The target is an antibiotic biosynthesis monooxygenase from Gammaproteobacteria. Its site is a surface where helices meet a loop and an adjoining strand, and an 81-residue minibinder lies against it using its second and third helices.

Target sequence: MAVHVLLESKIKSGQADQAIAFIQQNLDNVRSFDGCSQVKVLFDEPKQTMLFDEIWNSPDHHQRYIESISKSGVMATLVGFLEAPPTVSYLYPSAL

Starting binder sequence: QQHLSLSLSSPQRKYFANMEKKFKELAKDVLEFLREKRRRRKKKKKKEEEEEEEEEDAFVAKFAYAFLYQIFMQHLIAALQ

Predicted starting complex, target first:
Amino acid sequence: MAVHVLLESKIKSGQADQAIAFIQQNLDNVRSFDGCSQVKVLFDEPKQTMLFDEIWNSPDHHQRYIESISKSGVMATLVGFLEAPPTVSYLYPSAL
Amino acid sequence: QQHLSLSLSSPQRKYFANMEKKFKELAKDVLEFLREKRRRRKKKKKKEEEEEEEEEDAFVAKFAYAFLYQIFMQHLIAALQ
């Protein structure tokens, strides 16, 4: 079953432009990764809070992407822009 | 985490142990990347610059570990549904 992955982060003061540039470089990779059907990147008005709104075919598909970015350095680079660890929620579609 | 392990069946305990091992290996992958990144840079480092770089790497490792642990917990929650 598809899983919606919501990943919320606080970007270090003054680093929004650099974080956005890095994310833009990685978007094609995550959007084309096996099992990924959606990645939207949302910001609050001052671009301090960032939300990745993702859809994956399963938690295992998302884990494989996490494994890839752990080895490639994408994860290390991304969390380097943040004031705190990201938070993650797995949400599942309902009959509503 | 320990609370869930104590209440679980034998197959469930094996599943969670395997998942925990995978997430620990992912944390090691992040650390290995940071070590390789430092090794590749040819730097005439002052001691102060080296200490600042080490502190930043430590924060990155902590943040990555906390994030990976949350992923692990989300997998545990999914497996119980």

Nothing here rests on binding measurements: every structure and every effect is predicted. Each design makes one or more replacements in the running best, which at first is the starting binder. Target residues are always identified as the target's, and all others belong to the binder.

What does F67I do to a third-helix position whose ring lies against target L7, I66, M75, P86 and V88? The design is predicted to bind worse, so the starting binder stays. The new complex cannot be modelled reliably, which leaves its contacts unknown. Isoleucine branches close to the backbone and may fit this nonpolar patch poorly.

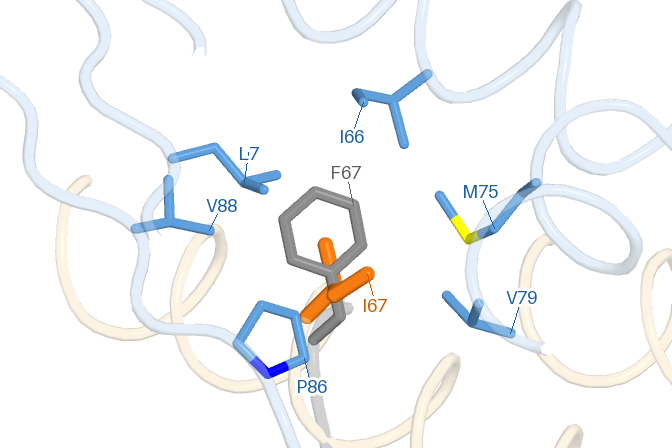
F67I is shown with target L7, I66, M75, P86 and V88, the old side chain in gray, the new in orange and the target's residues in blue. These views use one predicted model apiece and draw its polar contacts as dashes; a bond that most other predictions lack is treated as absent in the text.

How does L26S fare, on the second helix, where leucine rests on target E67 and S70? Predicted affinity is far higher, and this becomes the running best. Serine only grazes those residues, and F23 loses its contact with target Q63. No added contact explains the gain, but a bulky nonpolar group may have been crowding a polar surface.

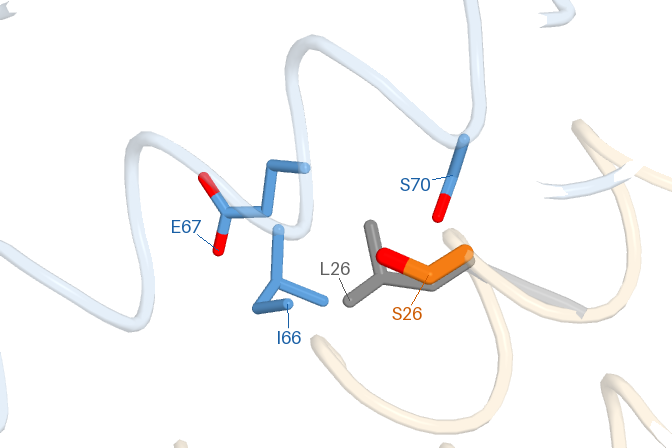
L26S is shown beside target I66, E67 and S70.

What follows from F33Q, V60R and F67L together? F33 touches target S72, G73 and A76, V60 touches target A76, and F67 occupies the nonpolar patch. Predicted affinity is lower than for the running best. Q33 hydrogen-bonds to the backbone of target K71, L67 loses target I66, and R60 reaches target V79 and G80 while nearing target K12. Repulsion between those positive charges may contribute, though no replacement is isolated here.

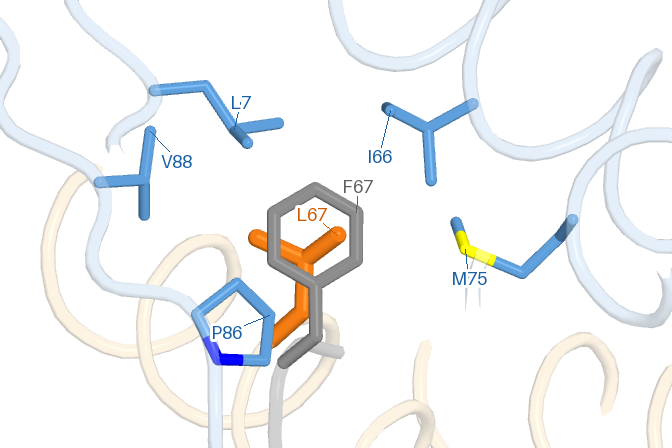
F67L is shown among target L7, I66, M75, P86 and V88.

What about S26T, F63W and I71L? S26 grazes target E67 and S70, F63 covers target V79, E83, A84 and P85, and I71 meets target I66 and V88. This design is predicted to bind worse and is set aside. T26 presses on target E67, W63 loses target E83, and L71 adds target H62 and Y90. Both A64 and L68 part from target M75, suggesting that the new shapes together shift the third helix.

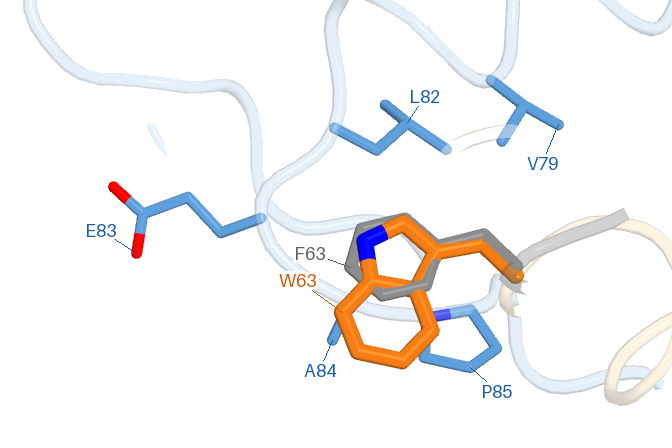
F63W is shown with target V79, L82, E83, A84 and P85.

Does D29T matter, given that the aspartate sits against target S70 and K71? It lowers predicted affinity, so D29 stays. Threonine touches the same residues, while the salt bridge from K22 to target E67 disappears. A negative charge near the target's lysine may be useful in a way that a neutral hydroxyl cannot match.

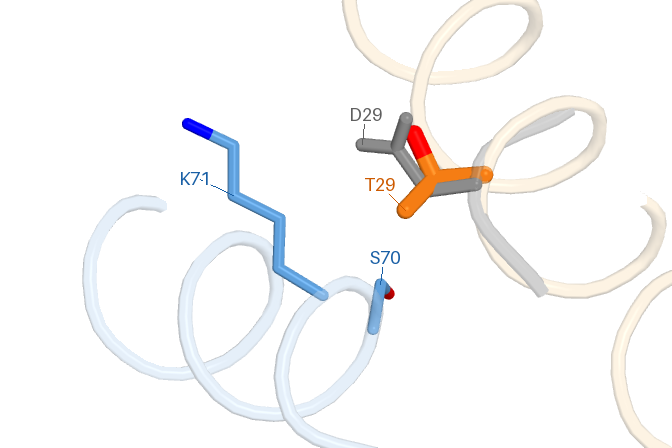
D29T is shown next to target S70 and K71.

How do K22D, V60I and F63L work together? K22 touches target Q63 and forms a salt bridge with target E67, V60 meets target A76, and F63 covers target V79 and the following loop. The combination is predicted to bind worse and is dropped. I60 adds target V79 and G80, and L63 trades target E83 for target L82. D22 puts a negative charge beside target E67, a repulsion that may outweigh any improved packing.

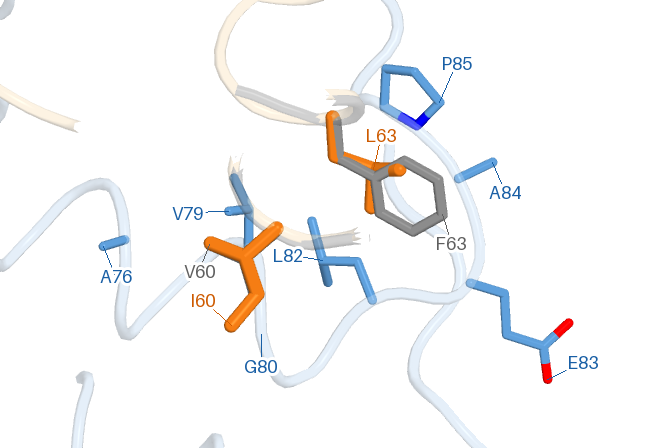
F63L and V60I are shown with target A76, V79, G80 and L82 through P85.

What happens with R38K, at a second-helix position with no lasting contact with the target? The design is predicted to bind better, and K38 joins S26 in the running best. Lysine keeps the positive charge and likewise has no consistent partner on the target, so the contacts do not explain this result.

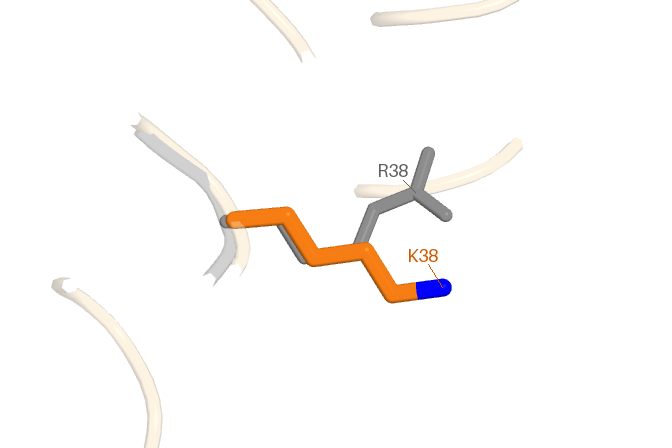
R38K is shown with no target residue near enough to draw.

What is the effect of F67E, L68M and H75S? F67 fills the nonpolar patch, L68 touches target M75, and H75 rests on target P59 and Y90. Predicted affinity is far lower, and none is kept. No trustworthy arrangement of the complex emerges. Burying glutamate among nonpolar groups would be costly and is a plausible cause, although the other replacements may share the blame.

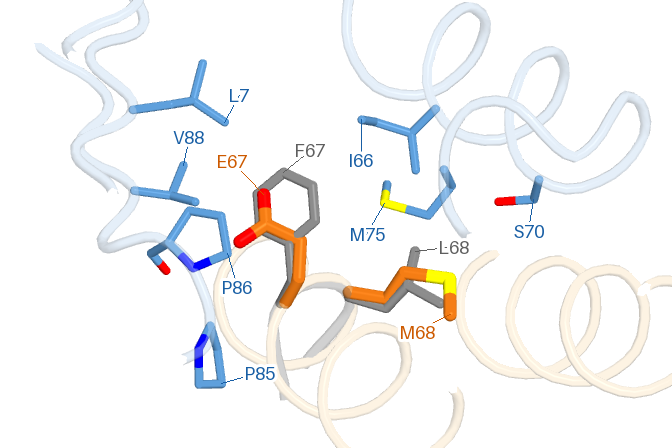
F67E and L68M are shown with target L7, I66, S70, M75, P85, P86 and V88.

Where do Y15L, F67L and Q74R lead? Y15 brushes target D60, F67 sits in its patch, and Q74 hydrogen-bonds to the backbone of target V88 and Y90. Predicted affinity is about unchanged, and the running best stands. L15 has no regular contact, L67 holds target L7, M75 and P86, and R74 keeps the backbone bond to target V88 but not to target Y90. Enough of the original interface seems to survive.

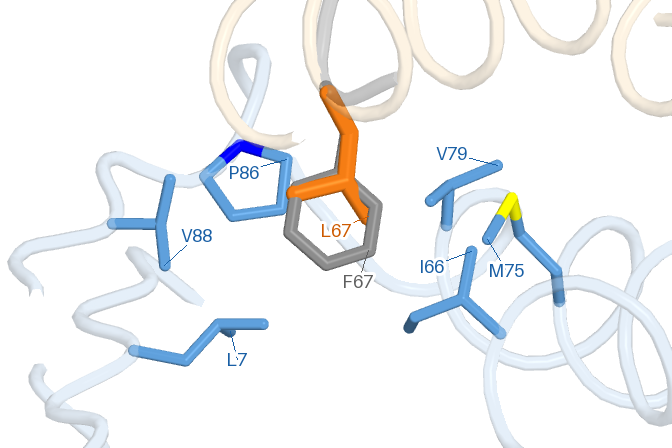
F67L is shown with target L7, I66, M75, V79, P86 and V88.

What does A78W bring, where alanine only just reaches target Y92? The design is predicted to bind about as well as the running best and is not kept. Tryptophan spreads over target M1, P59 and Y92. At this edge of the site, the extra contact may only repay the cost of holding a large side chain still.

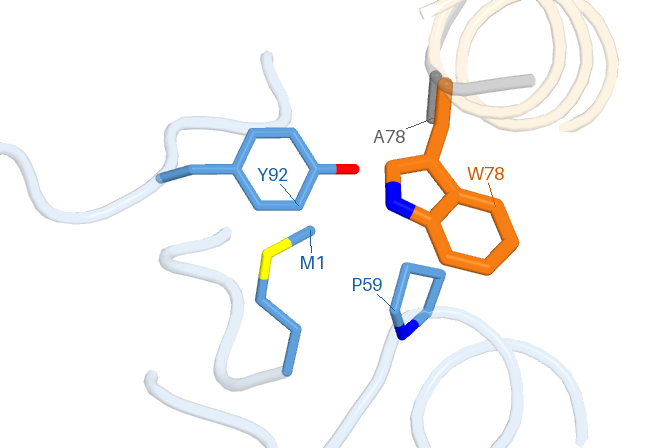
A78W is shown beside target M1, P59 and Y92.

How does the binder respond to F67W, I71R and Q74Y? F67 and I71 share target I66 and V88, while Q74 bonds to the target strand's backbone. It is predicted to bind worse, so the earlier residues remain. W67 extends to target I69, L78 and V79, R71 hydrogen-bonds to target P59 and Q63, and Y74 to target Y92. However, the backbone bonds from position 74 vanish and H75 leaves target P59 and Y90, so the larger groups may disturb the fit along the strand.

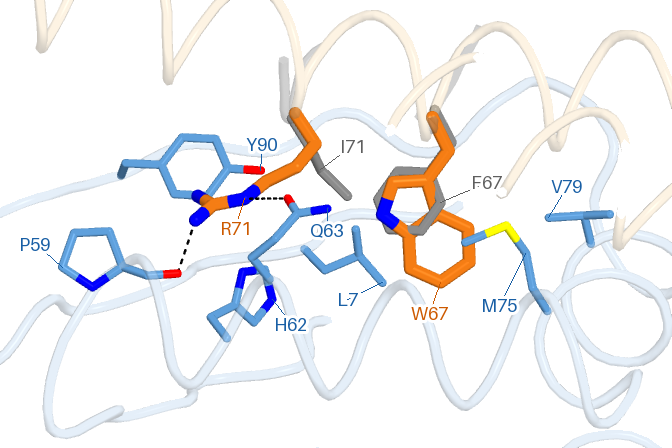
F67W and I71R are shown with target L7, P59, H62, Q63, M75, V79 and Y90.

What comes of Q70E, when the glutamine hydrogen-bonds to the backbone of target P86 and V88? Predicted affinity stays about level, and Q70 is retained. Glutamate still touches target V88 but loses those bonds, as expected for a side chain with no amide hydrogen to donate. The contacts do not explain why this costs so little.

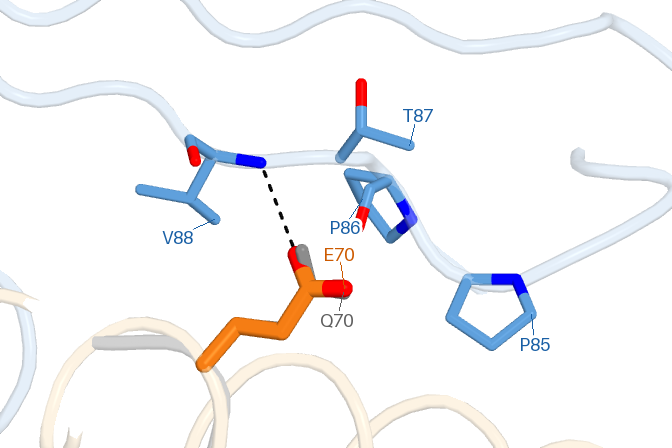
Q70E is shown along target P85, P86, T87 and V88.

What does F33Y change for a ring lying over target S72, G73 and A76? The design is predicted to bind much as before, and F33 stays. Tyrosine covers the same residues, which suggests that the ring supplies the contact and the hydroxyl adds little.

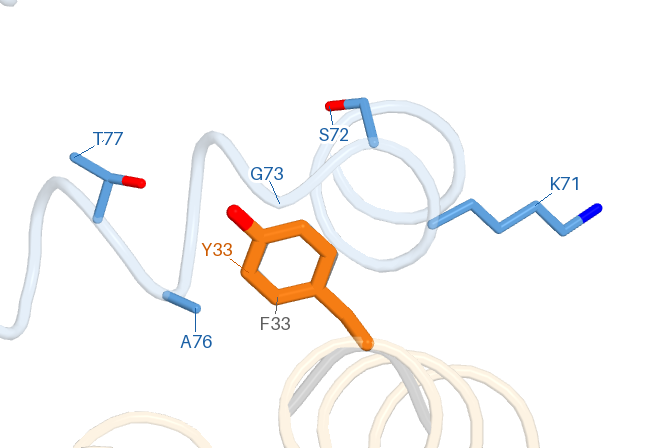
F33Y is shown with target K71, S72, G73, A76 and T77.

And S26A, where serine lightly touches target E67 and S70? Predicted affinity is essentially the same, so the running best keeps serine. Alanine brushes target S70, and M19 gains contact with target Q63. The earlier benefit of serine therefore probably comes from its small size rather than its hydroxyl.

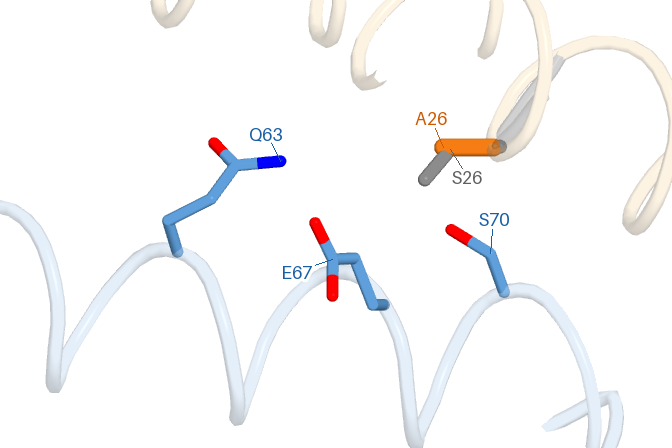
S26A is shown near target Q63, E67 and S70.

How does I71Y turn out, with the isoleucine seated on target I66 and V88? It is predicted to bind worse and is not carried forward. Tyrosine hydrogen-bonds to target H62 and Y90 and the backbone of target Q63. Meanwhile A64 and L68 lose target M75, and Q70 loses its bond to target P86. The large ring seems to win local contacts at the expense of the rest of the helix.

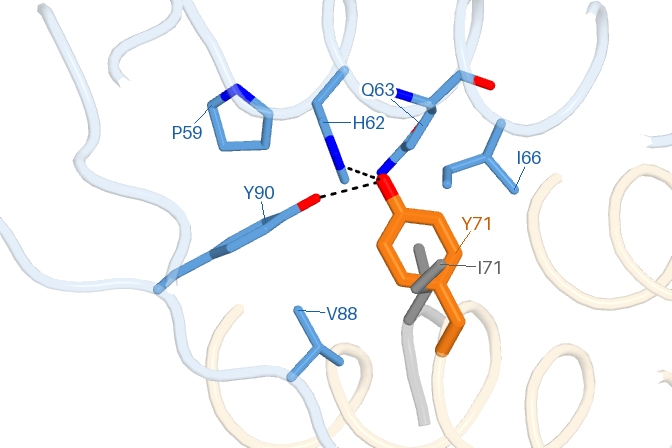
I71Y is shown among target P59, H62, Q63, I66, V88 and Y90.

What does F67L do alone, replacing the ring against target L7, I66, M75, P86 and V88? Predicted affinity is comparable, and F67 remains. Leucine keeps all of these partners except target I66, and Q70 gains target T87. An aromatic ring thus appears dispensable. The contrast with isoleucine points to side-chain shape, although that replacement was made in the starting binder.

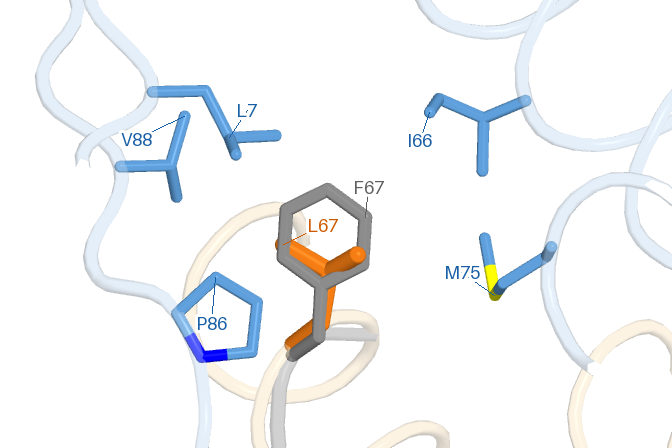
F67L is shown against target L7, I66, M75, P86 and V88.

What results from K22H, F63V and A64W? In the running best, K22 only skims target Q63 and E67, F63 covers target V79 and the loop, and A64 meets target M75. This design is predicted to bind far worse and is discarded. H22 hydrogen-bonds to target E67, V63 loses target E83, and W64 spans target S70, M75, A76 and V79. V30 loses target S70 and F33 loses target S72 and G73, so tryptophan may wedge the second helix away, though its effect is not isolated.

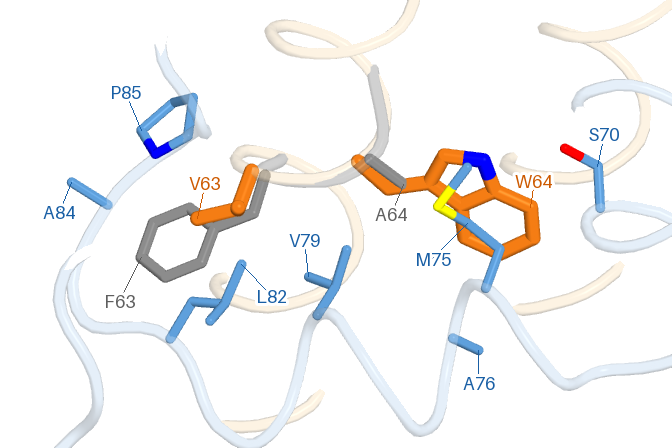
F63V and A64W are shown with target S70, M75, A76, V79, A84 and P85.

How does D29V compare with the aspartate lying on target S70 and K71? Predicted affinity is lower, and D29 again stays. Valine keeps the same neighbours, as threonine does. Both are uncharged and branch near the backbone, so either the lost charge or a shape less suited to this helix could be responsible.

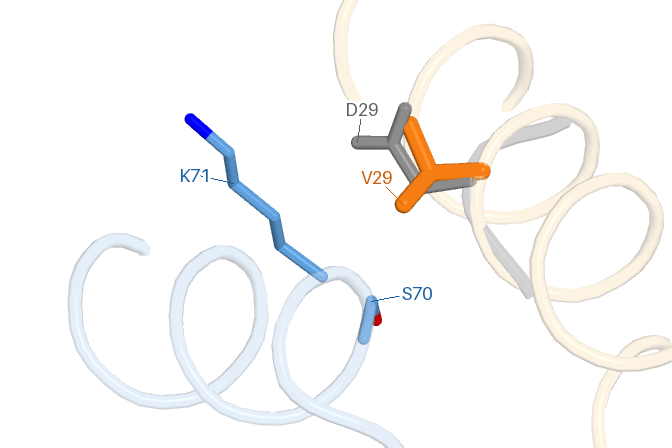
D29V is shown beside target S70 and K71.

What do K22R, V60I and F63A do together? K22 skims target Q63 and E67, V60 touches target A76 and V79, and F63 covers target V79, E83, A84 and P85. The design is predicted to bind better and becomes the running best. R22 forms salt bridges with target D60 and E67, I60 meets target A76 and G80, and A63 keeps only target P85, while F59 takes up target E83 and A84. Charge pairing and repacking at the loop may both help, but the credit cannot be divided.

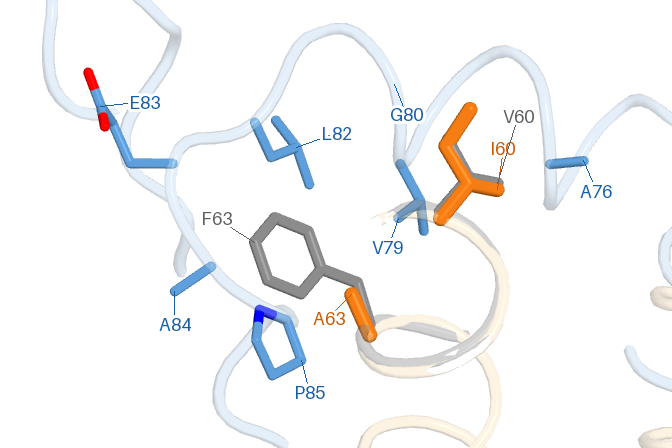
F63A and V60I are shown with target A76, V79, G80 and L82 through P85.

That design is the overall best. It carries K22R, L26S, R38K, V60I and F63A, has a confidently modelled interface, and is predicted to bind far better than the starting binder.

Its sequence: QQHLSLSLSSPQRKYFANMEKRFKESAKDVLEFLREKKRRRKKKKKKEEEEEEEEEDAFIAKAAYAFLYQIFMQHLIAALQ

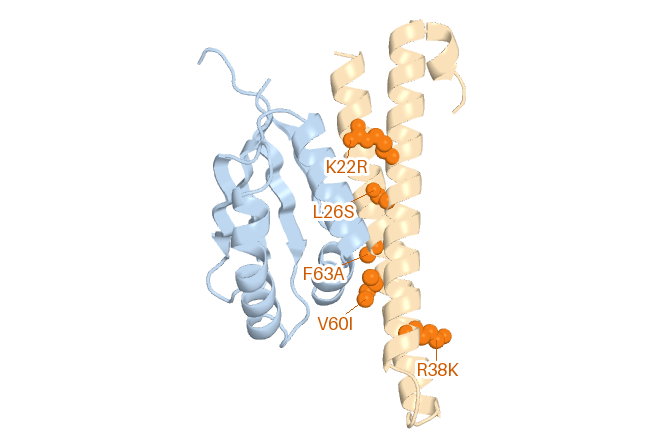
The whole final complex is shown with the target in pale blue, the binder in pale orange and the side chains that differ from the start as orange spheres.

The predictions favor a nonpolar centre on the binder's third helix, facing target L7, I66, M75, P86 and V88. Position 67 takes phenylalanine or leucine, and position 71 does best with isoleucine among the residues tried. A64 and L68 rest on target M75, contacts that several poorer designs lose. Q70, Q74 and H75 add hydrogen bonds along the target's strand, though those from position 70 appear expendable. Near the target's loop, a small residue at 63 is acceptable in the company of I60 and R22.

On the second helix, the predictions favor serine or alanine at 26, aspartate at 29 near target K71, and phenylalanine or tyrosine at 33. Arginine at 22, facing target D60 and E67, is favored as part of a combination, and lysine at 38 for no evident structural reason. The predictions argue against leucine at 26, threonine or valine at 29, isoleucine at 67 and tyrosine at 71. With less certainty, since these come with other replacements, they also argue against acids at 22 or 67, arginine at 60 and a large ring at 64. Overall, they favor fitting size and complementary charge over added bulk.